# Substitutions in a minibinder against a FlgD/Vpr Ig-like domain

The target was a FlgD/Vpr Ig-like domain-containing protein from the FCB group.

Target sequence: MRSLVWGASFTTVEEDTNPTPNQTTLEAGYLNPFNSSVTIPFQLAESGPIRLDIYNVTGQRVRRLISGHRQVGEHLATWDGRAEAGGHVATGVYLYRLTTSATTQTRRLLLLR

Starting binder sequence: SEEEEEEEEIDIEMMLLGFEENLEFYEEIMKSGGKNEKERRKLLKEFRKNMAAVIKVMKKMMEEQ

All structures and binding effects were computed rather than measured, and may be mistaken.

## 1. Glu24→Pro

With Glu24→Pro, binding was predicted to be poorer than for the starting design, which remained the current lead. Glu24, in the binder's first helix, had only grazed target Arg108, yet the variant could not be placed reliably on the target. Proline lacks the amide hydrogen that a helix needs, so it probably disturbed the fold.

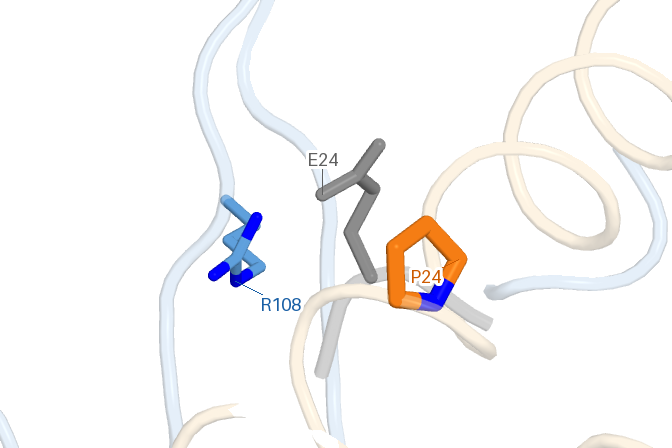
Glu24→Pro near target Arg108, overlaid on the earlier pose, with the old side chain gray, the new one orange and the target residue blue. Dashes in these pictures mark polar contacts in a single prediction; the discussion ignores those that don't recur across predictions.

## 2. Met15→Ile and Phe25→Gln

Swapping in Met15→Ile and Phe25→Gln left a weaker predicted binder, and neither was kept. In the first helix, Met15 had rested on target Thr58, and Phe25 on target Val93 and Leu110. The variant's binding position was uncertain. Polar glutamine may have suited that hydrophobic patch poorly, although the two effects were not separated.

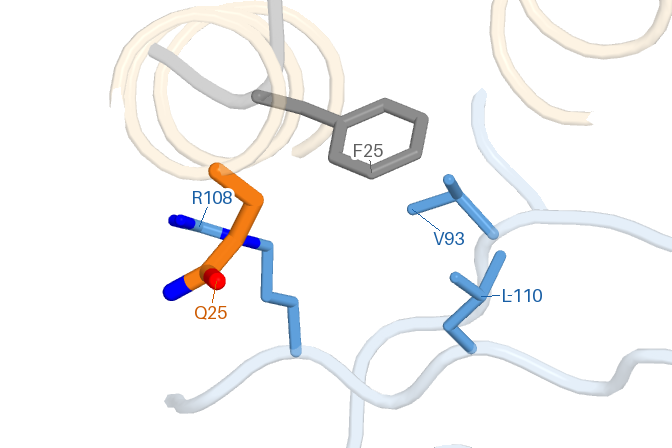
Phe25→Gln, overlaid on the earlier pose, with target Val93, Arg108 and Leu110.

## 3. Met14→Phe and Glu21→Leu

The mutant carrying Met14→Phe and Glu21→Leu looked like a step backward in the predictions and was dropped. Met14, in the first helix, had lain against target Tyr55, Leu95 and Arg97, while Glu21 had touched target Leu95 and formed a salt bridge with Arg108. No dependable binding mode emerged. The rigid ring, the lost charge pair or both could have been responsible.

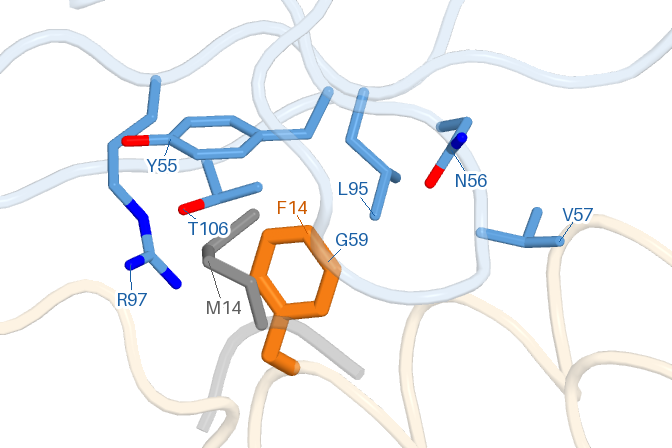
Met14→Phe among target residues including Tyr55, Leu95, Arg97 and Thr106.

## 4. Glu3→Ile and Glu46→Ala

After Glu3→Ile and Glu46→Ala, the complex was expected to form more readily, and this variant became the current lead. Binder loop position 3 made no lasting target contact with either residue. In the second helix, Glu46 had met target Thr91 and Gly92, whereas alanine met only Thr91. Removing a charge held against uncharged residues may have helped, though neither substitution was tested alone.

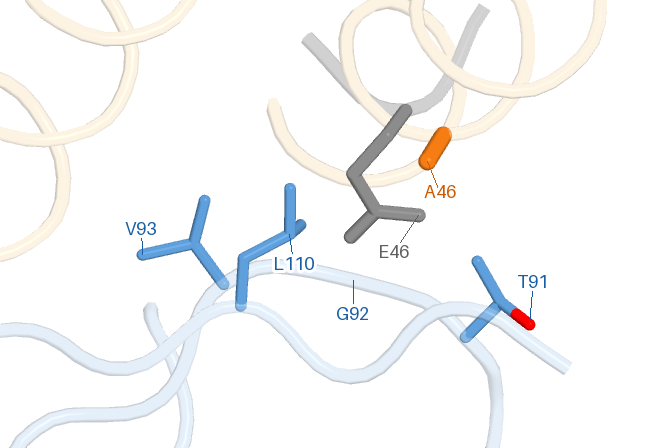
Glu46→Ala with target Thr91, Gly92, Val93 and Leu110.

## 5. Met14→Asn

With Met14→Asn, modelled binding was far poorer, so methionine stayed. Its packing against target Tyr55, Leu95 and Arg97 gave way to a complex with no well-defined arrangement. Asparagine is shorter and polar, and presumably could not cover the surface reached by the flexible, nonpolar methionine.

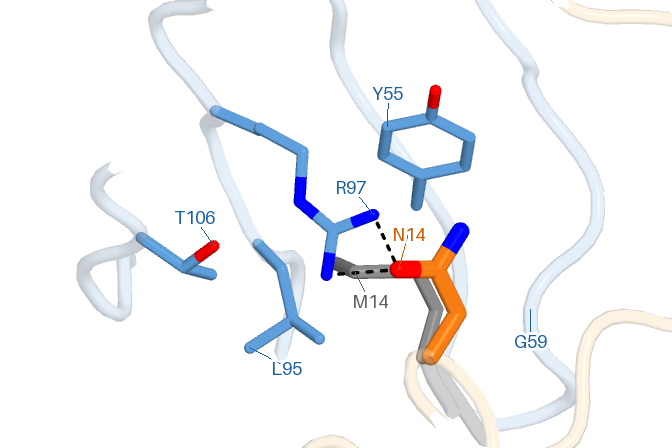
Met14→Asn with target Tyr55, Gly59, Leu95, Arg97 and Thr106.

## 6. Glu21→Ala and Leu43→Phe

Introducing Glu21→Ala and Leu43→Phe gave a stronger predicted binder, which became the current lead. Ala21 still touched target Arg108 but gave up the salt bridge and backbone hydrogen bond to it, along with contact with target Leu95. In the second helix, Phe43 lay against target Leu110, whereas leucine had met Leu112.

Elsewhere, binder Asn22 reached target Val93 and binder Phe25 reached target Arg108 and Leu109, while binder Leu17 left target Leu95. The pair may have let the helices settle more favorably, outweighing the lost polar bonds.

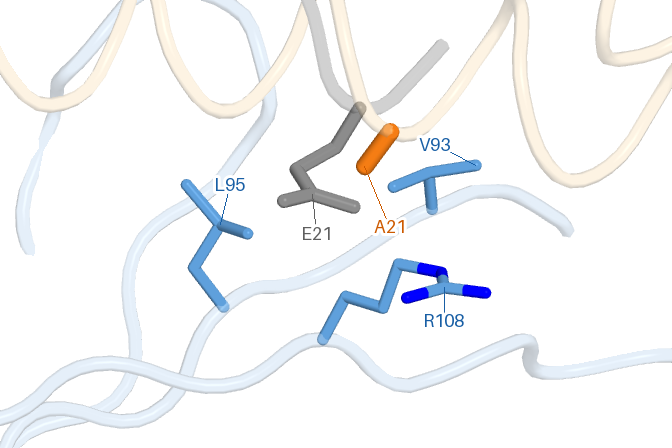
Glu21→Ala with target Val93, Leu95 and Arg108.

## 7. Asn50→Gln

The Asn50→Gln mutant looked like an improvement in predicted binding and became the current lead. Asn50, in the second helix, had touched target Val57 and hydrogen-bonded to the backbone of target Val93. Glutamine kept both interactions and added packing against target Gly92 and Val93. Its extra methylene apparently improved the fit while leaving the amide within bonding distance.

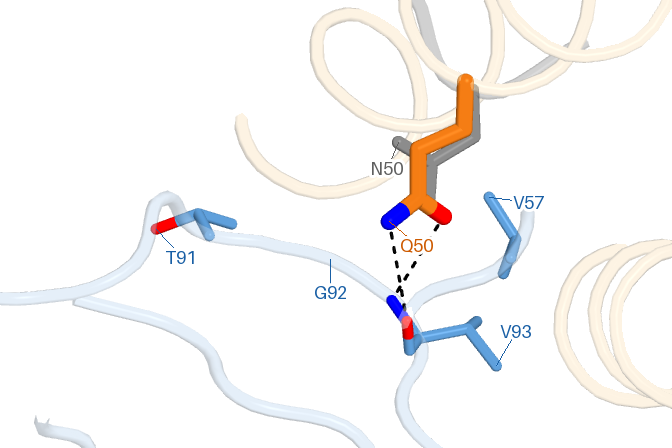
Asn50→Gln with target Val57, Thr91, Gly92 and Val93.

## 8. Gln50→Phe

After Gln50→Phe, the complex was expected to form far less readily, and glutamine was retained. The ring touched target Val57 but lost the packing on Gly92 and Val93 and could not supply the hydrogen bond. Binder Ile10, Asp11 and Val54 also lost interactions with target Gln60, Gly59 and Val57, respectively, suggesting that the added bulk shifted the binder.

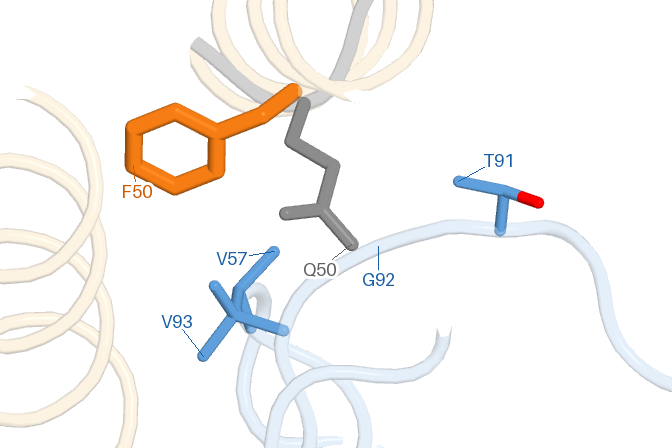
Gln50→Phe with target Val57, Thr91, Gly92 and Val93.

## 9. Ala21→Leu and Lys42→Arg

With Ala21→Leu and Lys42→Arg, binding was predicted to be much poorer, and the current lead stood. Leu21 still touched target Arg108. In the second helix, Arg42 preserved lysine's hydrogen bond to the backbone of target Arg113 but not its packing there, and binder Phe25 lost target Leu109. Crowding at position 21 was possible, but these modest changes did not explain so large a decline.

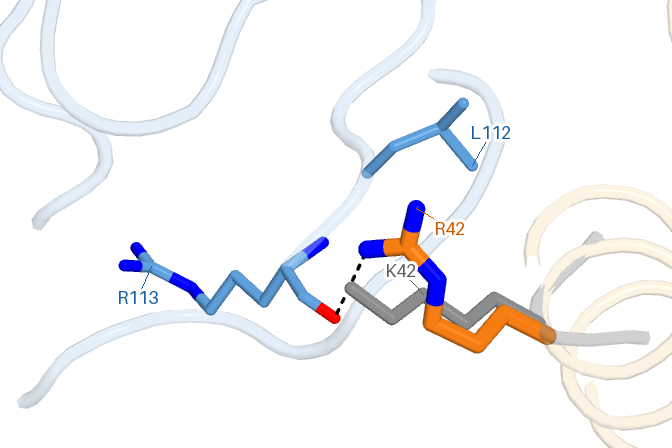
Lys42→Arg with target Leu112 and Arg113.

## 10. Asp11→Asn and Gln50→Val

Swapping in Asp11→Asn and Gln50→Val left a far weaker predicted binder, which was discarded. Asp11, in the binder's loop, had formed a salt bridge with target Arg97 and a backbone-to-backbone hydrogen bond with target Gly59; asparagine merely touched Gly59. Val50 kept only target Val57, losing Gly92 and the packing and hydrogen bond at Val93. Losing either polar anchor could have contributed.

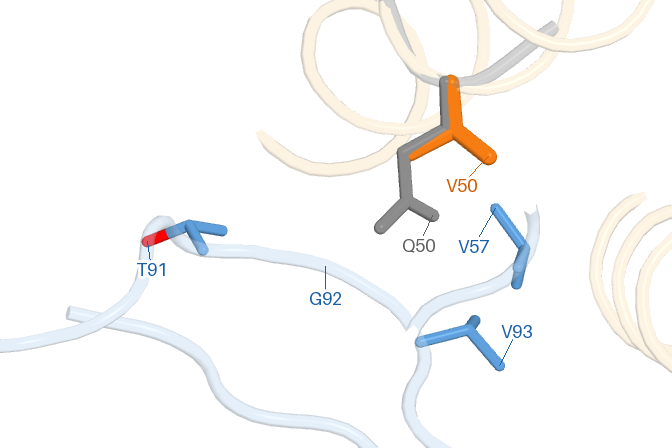
Gln50→Val with target Val57, Thr91, Gly92 and Val93.

## 11. Leu17→Val and Ala21→Gln

The mutant with Leu17→Val and Ala21→Gln was a predicted setback and was not adopted. In the first helix, position 17 exchanged target Thr106 for Leu95, while Gln21 added contact with target Leu95 and a hydrogen bond to Arg108. Binder Lys42 and Phe43 gained target Leu112, and binder Ile10 moved from target Gln60 to Gly59. However, binder Asn22 and Phe25 lost target Val93 and Arg108, respectively, so the new contacts may have come at the cost of the helix's fit.

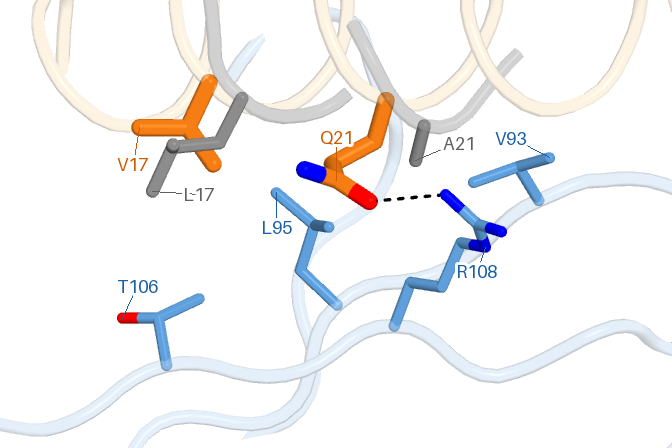
Leu17→Val and Ala21→Gln with target Val93, Leu95, Thr106 and Arg108.

## 12. Ala21→Trp and Glu24→Leu

After Ala21→Trp and Glu24→Leu, the complex was expected to form much less readily, and both were rejected. Trp21 spread beyond target Arg108 to Leu95, Thr106 and Arg107. Leu24 made no persistent contact in place of glutamate's salt bridge to target Arg108, and binder Ile10 again moved from target Gln60 to Gly59. Despite touching more of the target, the indole may have been too bulky here.

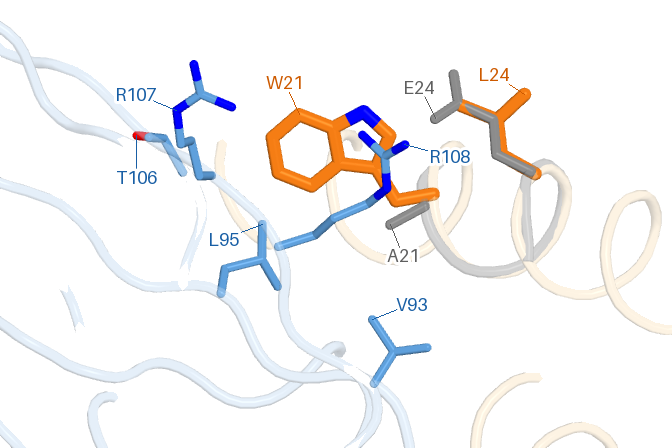
Ala21→Trp and Glu24→Leu with target Val93, Leu95, Thr106, Arg107 and Arg108.

## 13. Ile10→Val and Met15→Leu

With Ile10→Val and Met15→Leu, computed binding was poorer, leaving the current lead unchanged. Leu15 rested on target Thr58 as methionine had. The shorter Val10 lost target Gln60, and neighboring Asp11 lost its backbone hydrogen bond to target Gly59. A loosened binder loop was a plausible cause, though either substitution could have produced it.

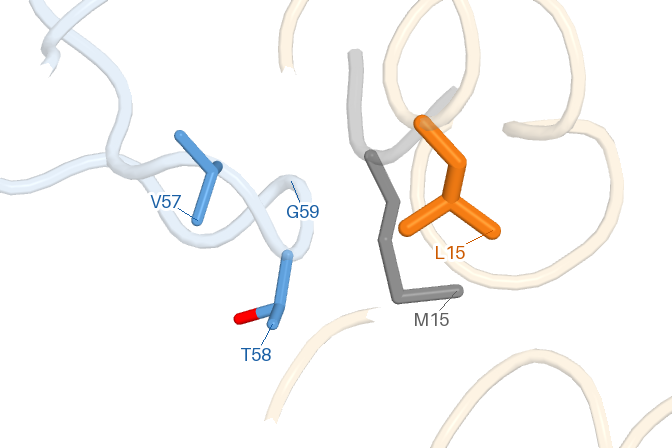
Met15→Leu with target Val57, Thr58 and Gly59.

## 14. Glu6→Val

Introducing Glu6→Val left an about equally good predicted binder, and it was not carried forward. Neither residue at this loop position engaged the target consistently, which probably explained why removing the charge mattered little.

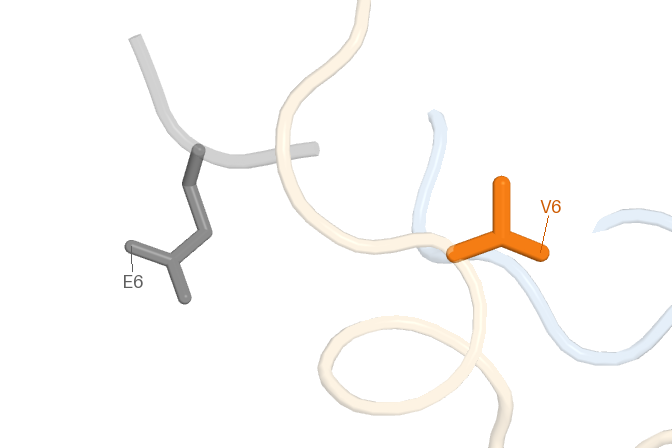
Glu6→Val, with the earlier binder overlaid on the new pose and no target residue near enough to draw.

## 15. Ala46→Gln

The Ala46→Gln mutant looked like a step backward in modelled binding, so alanine stayed. Both residues touched target Thr91, and the contacts offered no explanation. Because glutamine is neutral, this result and round 4 together suggested that size or polarity mattered here, beyond charge alone.

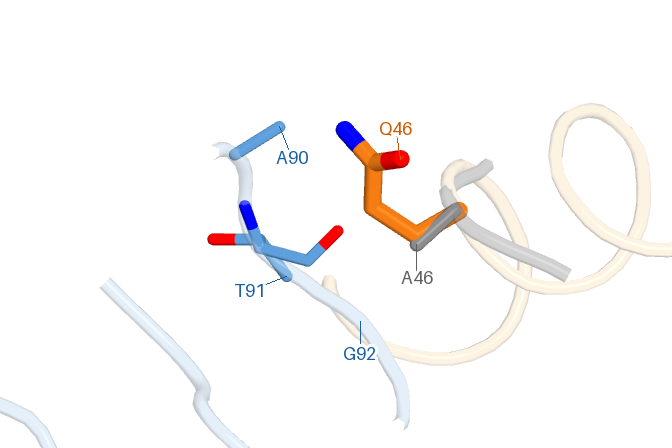
Ala46→Gln with target Ala90, Thr91 and Gly92.

## 16. Phe25→Ile

After Phe25→Ile, the complex was expected to form about as readily, and the current lead was kept. Phenylalanine had covered target Val93, Arg108, Leu109 and Leu110. Isoleucine retained only Arg108, while binder Lys42 gained target Leu112. The aromatic ring therefore seemed less important than its broad footprint implied.

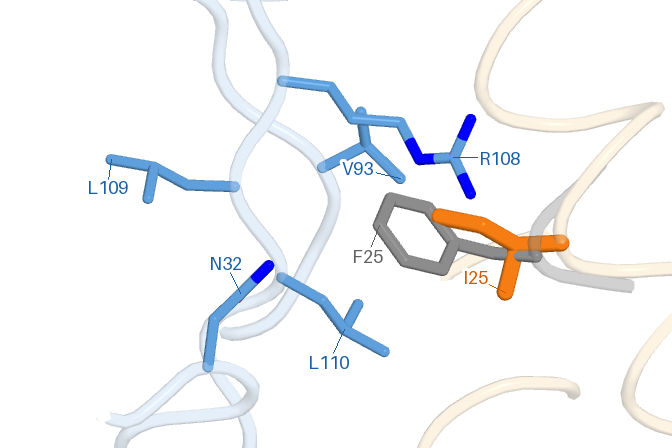
Phe25→Ile with target Asn32, Val93, Arg108, Leu109 and Leu110.

## 17. Leu17→Ile and Glu24→Ala

With Leu17→Ile and Glu24→Ala, predicted binding was comparable, and neither was adopted. Ile17 kept target Thr106 and added Leu95, while Ala24 lost the salt bridge and only brushed target Arg108. Either that bridge contributed little or the added packing offset its loss.

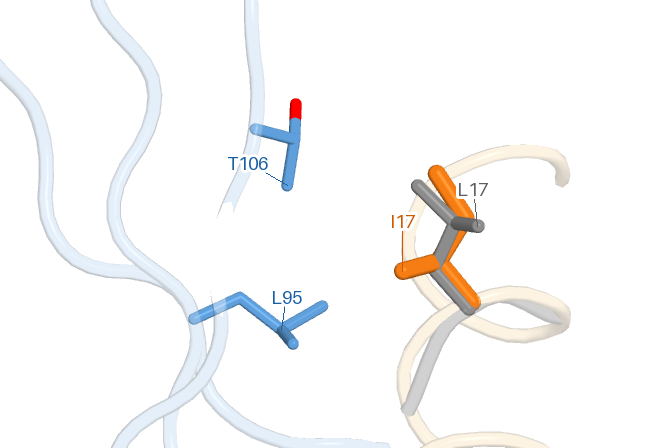
Leu17→Ile with target Leu95 and Thr106.

## Final design and what the predictions favored

The best design came from round 7 and carried Glu3→Ile, Glu21→Ala, Leu43→Phe, Glu46→Ala and Asn50→Gln. Its predicted binding was far better than that of the starting design.

Final binder sequence: SEIEEEEEEIDIEMMLLGFEANLEFYEEIMKSGGKNEKERRKFLKAFRKQMAAVIKVMKKMMEEQ

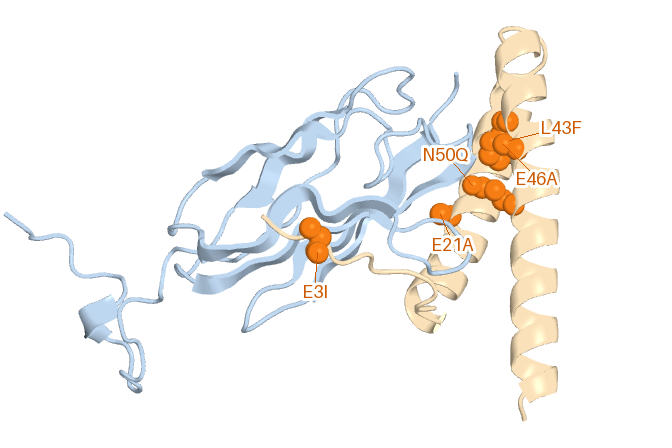
The final complex, with the target pale blue, the binder pale orange and the side chains that differ from the start as orange spheres.

The predictions most clearly favored two binder residues: flexible, nonpolar Met14 against target Tyr55, Leu95, Arg97 and Thr106, and Gln50, whose amide reached the backbone of target Val93. They also favored small side chains at binder positions 46 and 21, facing target Thr91 and Arg108, although position 21 was never changed alone. Paired substitutions likewise gave tentative support to binder Phe43 on target Leu110, and to a loop held by Ile10 on target Gln60 and Asp11 on target Gly59 and Arg97. Binder position 25 accepted either phenylalanine or isoleucine.

On the binder, the predictions disfavored proline at helical position 24, a short polar residue at 14, glutamine at 46 and nonpolar replacements for the amide at 50. Every design that enlarged Ala21 also fared worse, even when the larger side chain touched more of the target.